Biochemist: The target is a helix-turn-helix protein from Gammaproteobacteria: MTRNMNTPVARWRARMGLSQRAAAEALGMALSSYQDQERGINRQTGQPIRTPLTLLLACAAIERGIAPVE

The starting antibody Fv is: VH: QVQLVQSGAEVKKPGSSVKVSCKASGGSYNSPYWGWVRQAPGQGLEWVGSVVPVLGHTNYARKFQGRVTITADKSSNIAYMELTSLRFEDTAVYYCARRLNPDESPSPDILSITFYVWGQGTTVTVSS VL: QSALTQPPSASGSPGQSVTISCTGTYNDDGDDITFSWYQQHAGKVPKLMIFETSKPISGVPDRFSGSKSGNTASLTVSGLQAEDEADYYCSSFDITSGQVVFGGGTKLTVL

Predicted complex (target, then binder):
Amino acid sequence: MTRNMNTPVARWRARMGLSQRAAAEALGMALSSYQDQERGINRQTGQPIRTPLTLLLACAAIERGIAPVE
Amino acid sequence: QVQLVQSGAEVKKPGSSVKVSCKASGGSYNSPYWGWVRQAPGQGLEWVGSVVPVLGHTNYARKFQGRVTITADKSSNIAYMELTSLRFEDTAVYYCARRLNPDESPSPDILSITFYVWGQGTTVTVSS
Amino acid sequence: QSALTQPPSASGSPGQSVTISCTGTYNDDGDDITFSWYQQHAGKVPKLMIFETSKPISGVPDRFSGSKSGNTASLTVSGLQAEDEADYYCSSFDITSGQVVFGGGTKLTVL
Repeated sequence: MTRNMNTPVARWRARMGLSQRAAAEALGMALSSYQDQERGINRQTGQPIRTPLTLLLACAAIERGIAPVE
Repeated sequence: QVQLVQSGAEVKKPGSSVKVSCKASGGSYNSPYWGWVRQAPGQGLEWVGSVVPVLGHTNYARKFQGRVTITADKSSNIAYMELTSLRFEDTAVYYCARRLNPDESPSPDILSITFYVWGQGTTVTVSS
Repeated sequence: QSALTQPPSASGSPGQSVTISCTGTYNDDGDDITFSWYQQHAGKVPKLMIFETSKPISGVPDRFSGSKSGNTASLTVSGLQAEDEADYYCSSFDITSGQVVFGGGTKLTVL
């Protein structure tokens, strides 16, 4: 009965102290799309989702306080 | 190596407000999460609230909701906590603290908020 | 997780082991709740000792260990020494509500 913290996005959100809604907003993602990425499993197929490199880099940039390009 | 230096002690009257500052210095890594924790005389630690500076995202302890405002300026590495409508029971030492960062941990997998670097504390005394 | 309950005091003689408990009031969603432990000597600022339930911060003596069972965390100090006399606080983070909670603290006395 343990929360699944296996994805790097879930671990990032925990380190940031963000709700899923705040994390999705920070990443410019729809909440449902963010939740799929955090879960790491496609809801319909049951197959693993590979975390996009761009998402990993965005999480890292936010954690380091790097502003988006304008 | 990072130090958190807080503003000096304050003596305030009931009903007034106090704003405490916390400046980070001595490090190259910005704080992604600032927390404020208080301790009344002879009492335990009590979380007041936190801010994620890059997002301006705040969380406040439920008992302080409506009376506390926490802000941060990531460009200057200064965080602020303002507490309004002060009461005698708000007399405490107020600490700022910074989250444990991955480069400070023996493990890169940090799964929760923990406060690693602490300021020296700011004594706020609410007295008539 | 809205409250963390610790015994108000604990004691032991030098060389003994002492365990301080920290119990949450509720965890029904099956989350892997982690706990942290802070040490505070009289007149000093708190010091993080254990993060993520069982992981020591660099420089923390090996005699300090953390564990959990369900929603109860335990800090064990083995080989008790005089300098271990301090207040100890557990803490947890509720990621859903964004709340940080501290236990009431345990005053550890070395006899």

Structural biologist: Every structure and outcome here is a computed prediction, untested by experiment.

Biochemist: Numbering sequentially along the binder's heavy (HC) and light (LC) chains, take HC Asp109 to Glu, HC Ile110 to Ser and LC Asp32 to Tyr. The old residues salt-bridge to target Arg11, rest against Arg15 and graze Arg3, respectively. What happens?

Structural biologist: The mutant scores level with the start, which remains the current lead. None of the new side chains holds a steady contact, but HC Pro102 settles against target Glu63 and LC Ile95 gains contacts, perhaps compensating.

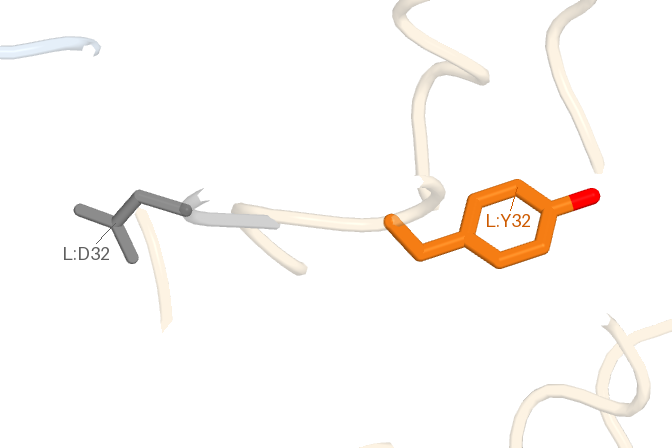
LC Asp32 to Tyr, with the old side chain overlaid in gray and the new in orange; target residues, blue elsewhere, are too distant to appear. In every panel, a dashed line is a polar contact in that particular model; the text follows the consensus of the predictions, so the two can differ.

Biochemist: What about HC Tyr33 to Glu? This CDR-H1 ring only brushes target Met16 and Gly17.

Structural biologist: It is predicted to weaken binding, and no reliable pose emerges. A charge may be unwelcome beside that methionine, or the ring may support the binder's loops.

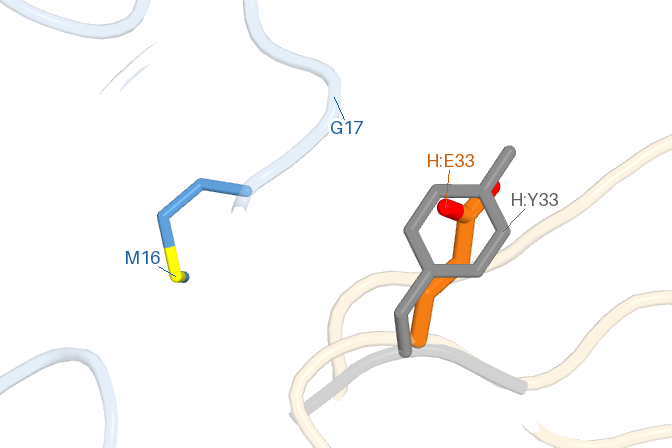
HC Tyr33 to Glu, beside target Met16 and Gly17.

Biochemist: And HC Pro102 to Thr, in CDR-H3, where proline lightly touches target Arg15 and Glu63?

Structural biologist: There is no real change, so proline stays. Threonine leans on Arg15, apparently a comparable fit for another small residue.

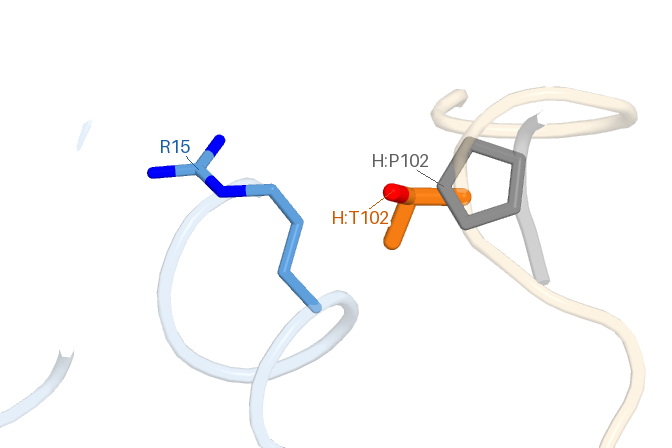
HC Pro102 to Thr near target Arg15, with the old binder overlaid on the new pose.

Biochemist: HC Leu111 lies against target Arg11, and LC Asp31 salt-bridges to Arg3. How do HC Leu111 to Ala and LC Asp31 to Leu fare?

Structural biologist: They tie with the current lead and are not kept. The pose shifts: alanine skims target Arg11 and Arg15, while the new leucine meets Met5 and Ala10. New salt bridges, from HC Asp103 to target Arg64 and LC Asp29 to target Arg13, may offset the lost one.

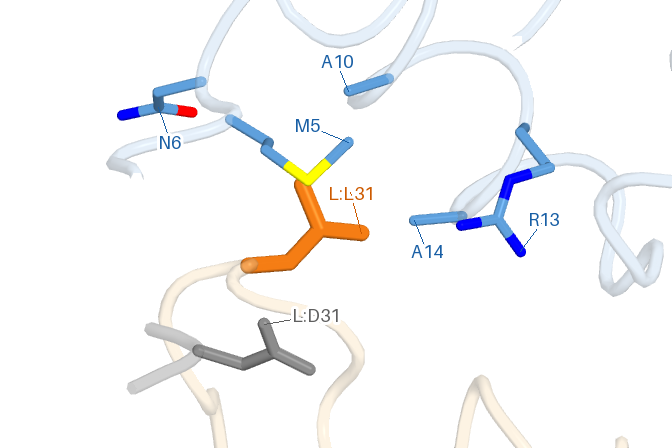
LC Asp31 to Leu near target Met5, Ala10 and Arg13, with the old binder overlaid.

Biochemist: Suppose we combine HC Pro32 to Arg, HC Tyr33 to Ile and HC Ile110 to Asp. The proline sits against target Met16 and Glu63, the tyrosine grazes Met16 and Gly17, and the isoleucine contacts Arg15.

Structural biologist: That scores far below the current lead, without a dependable pose. Arginine and aspartate might seem to complement target Glu63 and Arg15, but both replace nonpolar packing, and CDR-H1 may also lose its shape. No single substitution can be blamed.

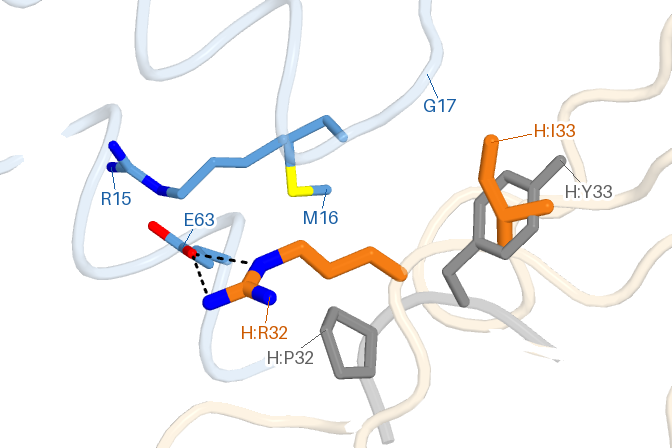
HC Pro32 to Arg and HC Tyr33 to Ile, with target Arg15, Met16, Gly17 and Glu63.

Biochemist: Consider HC Leu111 to Phe, HC Ile113 to Pro and LC Gly30 to Leu. The leucine contacts target Arg11, the isoleucine skims Ala14 through Gly17, and the glycine just reaches Arg3.

Structural biologist: Predicted binding is about the same, so the current lead stands. Phenylalanine keeps the Arg11 contact, proline brushes Ala14 and Gly17, and LC Leu30 finds no steady partner. These positions seem to allow some variety.

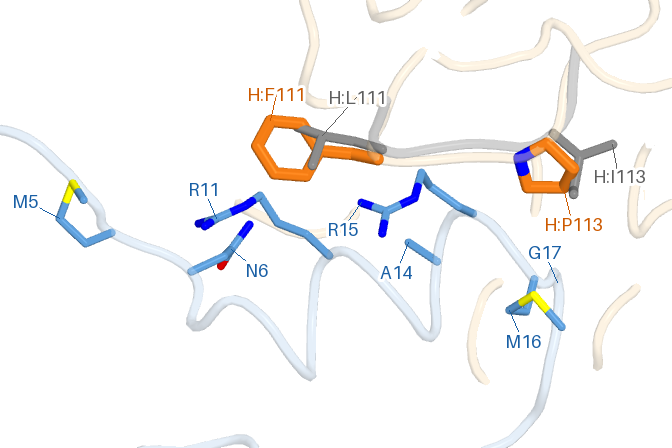
HC Leu111 to Phe and HC Ile113 to Pro, near target Arg11 and Ala14 through Gly17.

Biochemist: What if HC Asp109 to Glu is paired with LC Thr96 to Asp? The old aspartate bridges to target Arg11, and the CDR-L3 threonine grazes Arg3.

Structural biologist: The mutant scores above the start and becomes the current lead. HC Glu109 only brushes target Arg11, and LC Asp96 only brushes Arg13, so direct contacts don't explain the gain. Extra negative charge may suit this arginine-rich surface, though neither substitution is isolated.

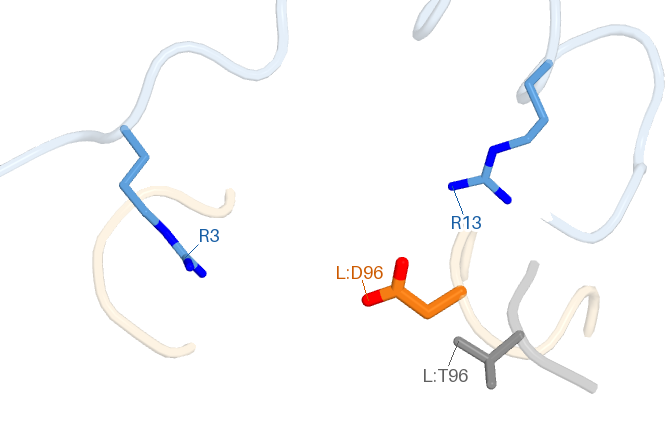
LC Thr96 to Asp, with target Arg3 and Arg13.

Biochemist: From there, take HC Leu55 to Arg and LC Phe93 to Tyr. The CDR-H2 leucine nestles among target Leu18, Ala26 and Ile62, and the phenylalanine covers Gly17.

Structural biologist: Together they are predicted to weaken binding, and the placement becomes uncertain. A charge in that hydrophobic patch is the likelier cause, but the added hydroxyl could contribute.

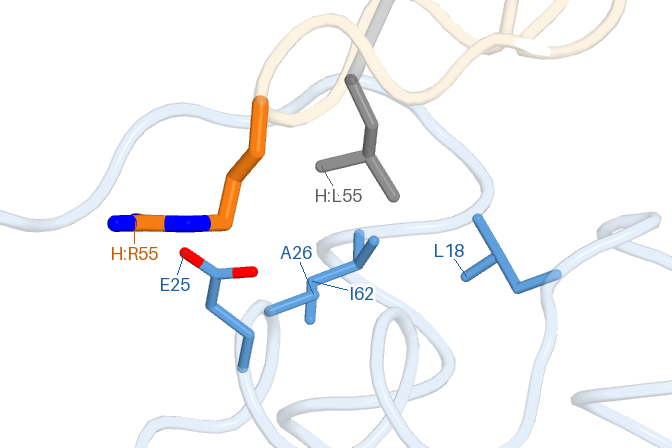
HC Leu55 to Arg, among target Leu18, Glu25, Ala26 and Ile62.

Biochemist: How about HC Val52 to Phe, HC Leu55 to Trp and HC His57 to Gln? Valine contacts target Met16, leucine occupies that same patch, and histidine lies on Leu18 and Ala22.

Structural biologist: The mutant falls far below the current lead, with no convincing pose. The larger rings may crowd a closely fitted CDR-H2, although losing histidine could matter too.

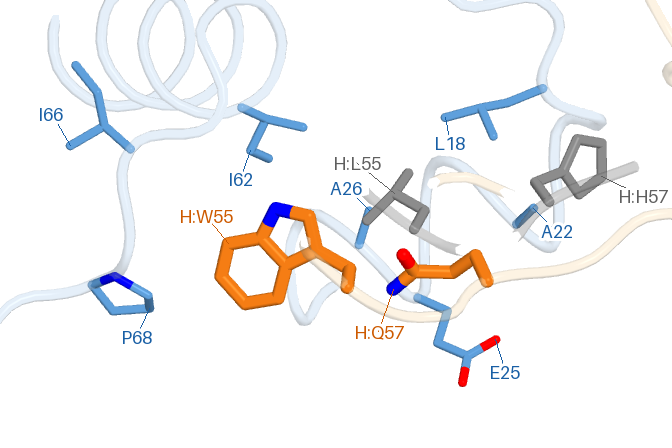
HC Leu55 to Trp and HC His57 to Gln, near target Leu18, Ala22, Ala26 and Ile62.

Biochemist: And LC Gly30 to Arg with LC Ile95 to Tyr? Glycine is at the edge of target Arg3, while isoleucine rests on Arg13 and Ala14.

Structural biologist: This pair scores below the current lead. Tyrosine contacts target Arg3, Met5 and Ala14, and its backbone hydrogen-bonds to Arg13. However, LC Arg30 puts positive charge beside target Arg3, and repulsion may outweigh that packing.

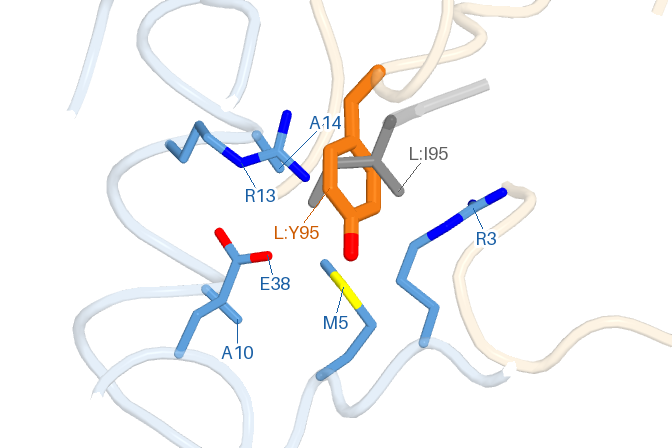
LC Ile95 to Tyr, near target Arg3, Met5, Arg13 and Ala14.

Biochemist: What does LC Asp29 to Thr do, given that this CDR-L1 aspartate has no steady target contact?

Structural biologist: It scores about even and is not adopted. Threonine also has no regular partner, which probably explains the indifference.

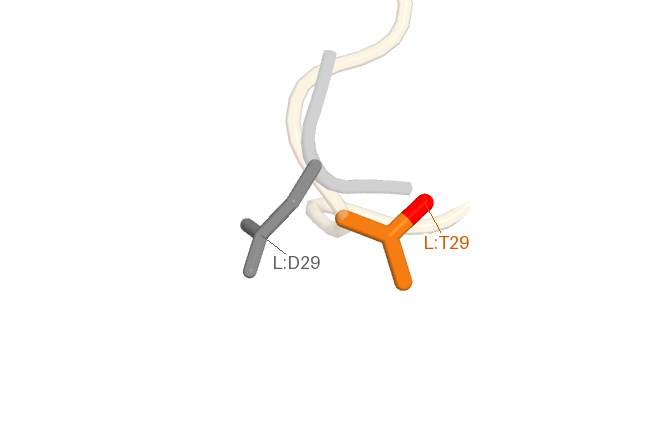
LC Asp29 to Thr, with the old binder overlaid and no target residue close enough to draw.

Biochemist: Now HC Leu55 to Tyr alone, replacing the side chain against target Leu18, Ala26 and Ile62?

Structural biologist: It is predicted to weaken binding greatly, leaving no trustworthy pose. This isolates the position. Together with the arginine and tryptophan mutants, it suggests that the patch suits a compact aliphatic side chain better than a larger or more polar one.

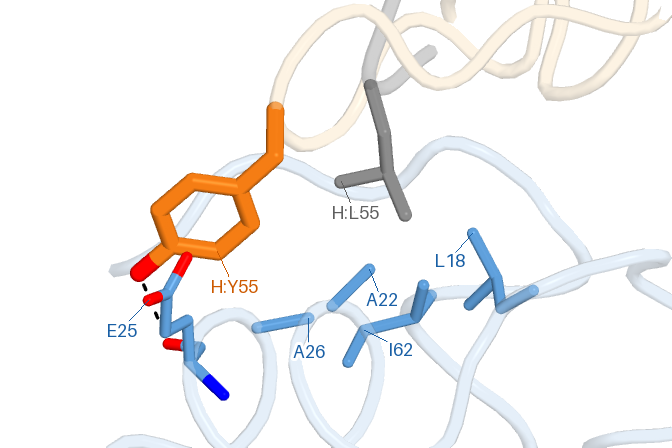
HC Leu55 to Tyr, among target Leu18, Ala22, Glu25, Ala26 and Ile62.

Biochemist: And LC Phe93 to Leu alone, where the ring lies over target Gly17?

Structural biologist: That is predicted to strengthen binding, giving a new current lead. Leucine contacts target Ala14 instead. HC Ile110 gains a backbone hydrogen bond to target Arg15, HC Glu109 settles on Arg11, and LC Asp32 meets Met5. Some contacts go, including a hydrogen bond from HC Asn59 to the target's Gly17 backbone. The smaller side chain may let the loops seat better against the helix.

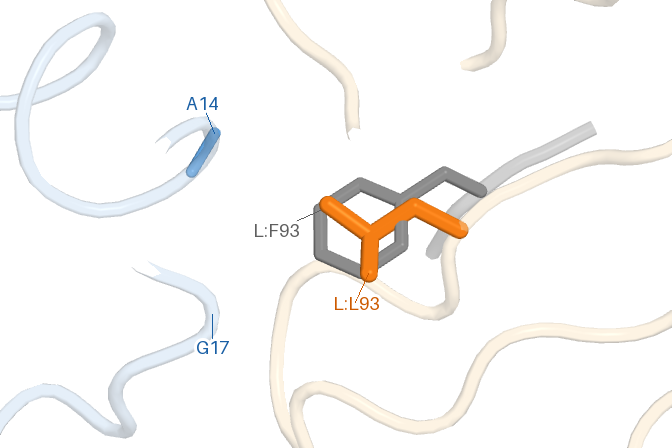
LC Phe93 to Leu, with target Ala14 and Gly17.

Biochemist: Take HC Pro32 to Leu, HC Asp103 to Tyr and LC Asp32 to Tyr. The proline now just brushes target Met16 and Glu63, HC Asp103 has no steady partner, and LC Asp32 touches Met5.

Structural biologist: The result scores far below the current lead. HC Leu32 and HC Tyr103 both press against target Glu63 and Arg64, the tyrosine hydrogen-bonding to Glu63, while LC Tyr32 makes no lasting contact. Meanwhile, HC Val52 loses its packing on target Met16, and HC Arg99 its packing on Glu63. The new bulk may displace more useful contacts.

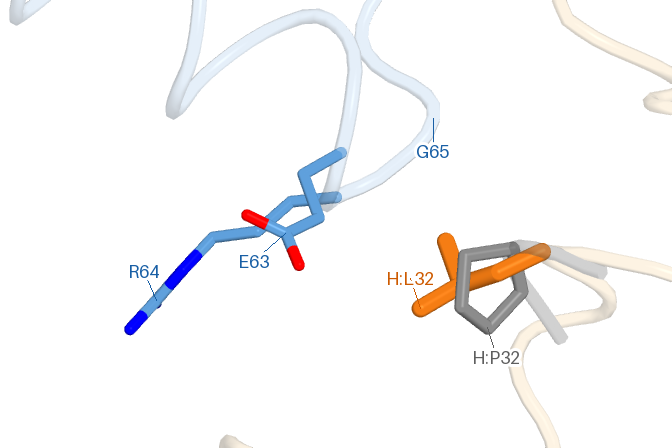
HC Pro32 to Leu, near target Glu63, Arg64 and Gly65.

Biochemist: What about HC Ser112 to Tyr, LC Ile95 to Phe and LC Asp96 to Ile? Serine grazes target Arg15, isoleucine contacts Met5 and hydrogen-bonds through its backbone to Arg13, and aspartate now salt-bridges to Arg3.

Structural biologist: Binding is predicted to weaken. Both rings reach target Ala14, and LC Phe95 keeps the old contacts, but LC Ile96 only skims Ser19 and Gln20. Losing the salt bridge plausibly hurts, as may the loss of CDR-H3 contacts with target Met5, Arg11 and Arg15.

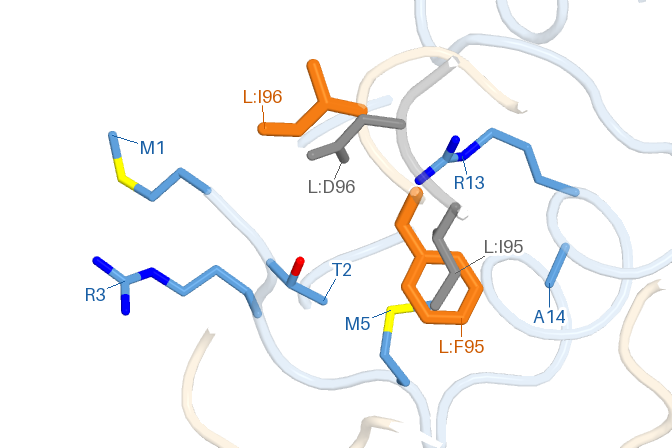
LC Ile95 to Phe and LC Asp96 to Ile, near target Arg3, Met5, Arg13 and Ala14.

Biochemist: Consider HC Leu111 to Gln, LC Asp32 to Tyr and LC Gln99 to Tyr. The leucine lies against target Met5 and Arg11, the aspartate against Met5, and the glutamine has no steady contact.

Structural biologist: This mutant scores above the current lead and replaces it. HC Gln111 keeps the leucine's partners, while neither tyrosine steadily touches the target. HC Asn59 regains its hydrogen bond, and LC Asp31 and LC Ile95 engage target Arg3 by a salt bridge and packing, respectively. The benefit may be indirect and cannot be assigned to one substitution.

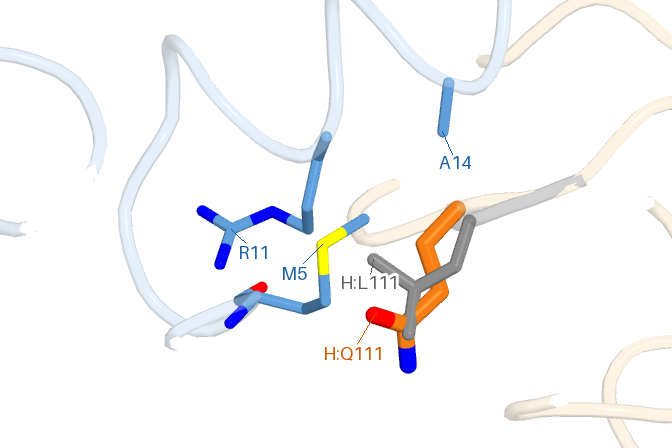
HC Leu111 to Gln, with target Met5, Arg11 and Ala14.

Biochemist: Which design is best overall?

Structural biologist: That one, carrying HC Asp109 to Glu, HC Leu111 to Gln, LC Asp32 to Tyr, LC Phe93 to Leu, LC Thr96 to Asp and LC Gln99 to Tyr. It scores far above the start, although its predicted interface is only moderately certain.

Its sequence is: VH: QVQLVQSGAEVKKPGSSVKVSCKASGGSYNSPYWGWVRQAPGQGLEWVGSVVPVLGHTNYARKFQGRVTITADKSSNIAYMELTSLRFEDTAVYYCARRLNPDESPSPEIQSITFYVWGQGTTVTVSS VL: QSALTQPPSASGSPGQSVTISCTGTYNDDGDYITFSWYQQHAGKVPKLMIFETSKPISGVPDRFSGSKSGNTASLTVSGLQAEDEADYYCSSLDIDSGYVVFGGGTKLTVL

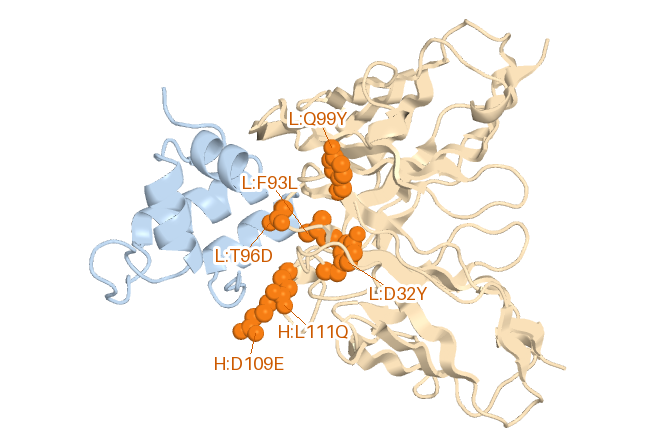
The final complex, with the target pale blue, the binder pale orange and the changed side chains as orange spheres.

Biochemist: So what does this target want from a binder?

Structural biologist: The predictions favor compact hydrophobic residues in CDR-H2: HC Leu55 against target Leu18, Ala26 and Ile62, flanked by HC Val52 on Met16 and HC Val54 on Ile62. Along the target helix, they favor LC Leu93 over phenylalanine beside Ala14, with HC Ile110 on Arg15. HC Arg99 pairs with target Glu63, and HC Asn59 bonds to the Gly17 backbone, though neither is varied here. Near target Arg3, acidic LC Asp31 and LC Asp96 fit well, alongside aliphatic LC Ile95. HC position 111 appears tolerant.

The predictions argue against aromatic bulk at HC position 55 and glutamate at HC position 33. Less certainly, since these come from combined substitutions, they disfavor charge at HC position 55, replacing HC Pro32, aromatics at LC position 95 and positive charge beside target Arg3.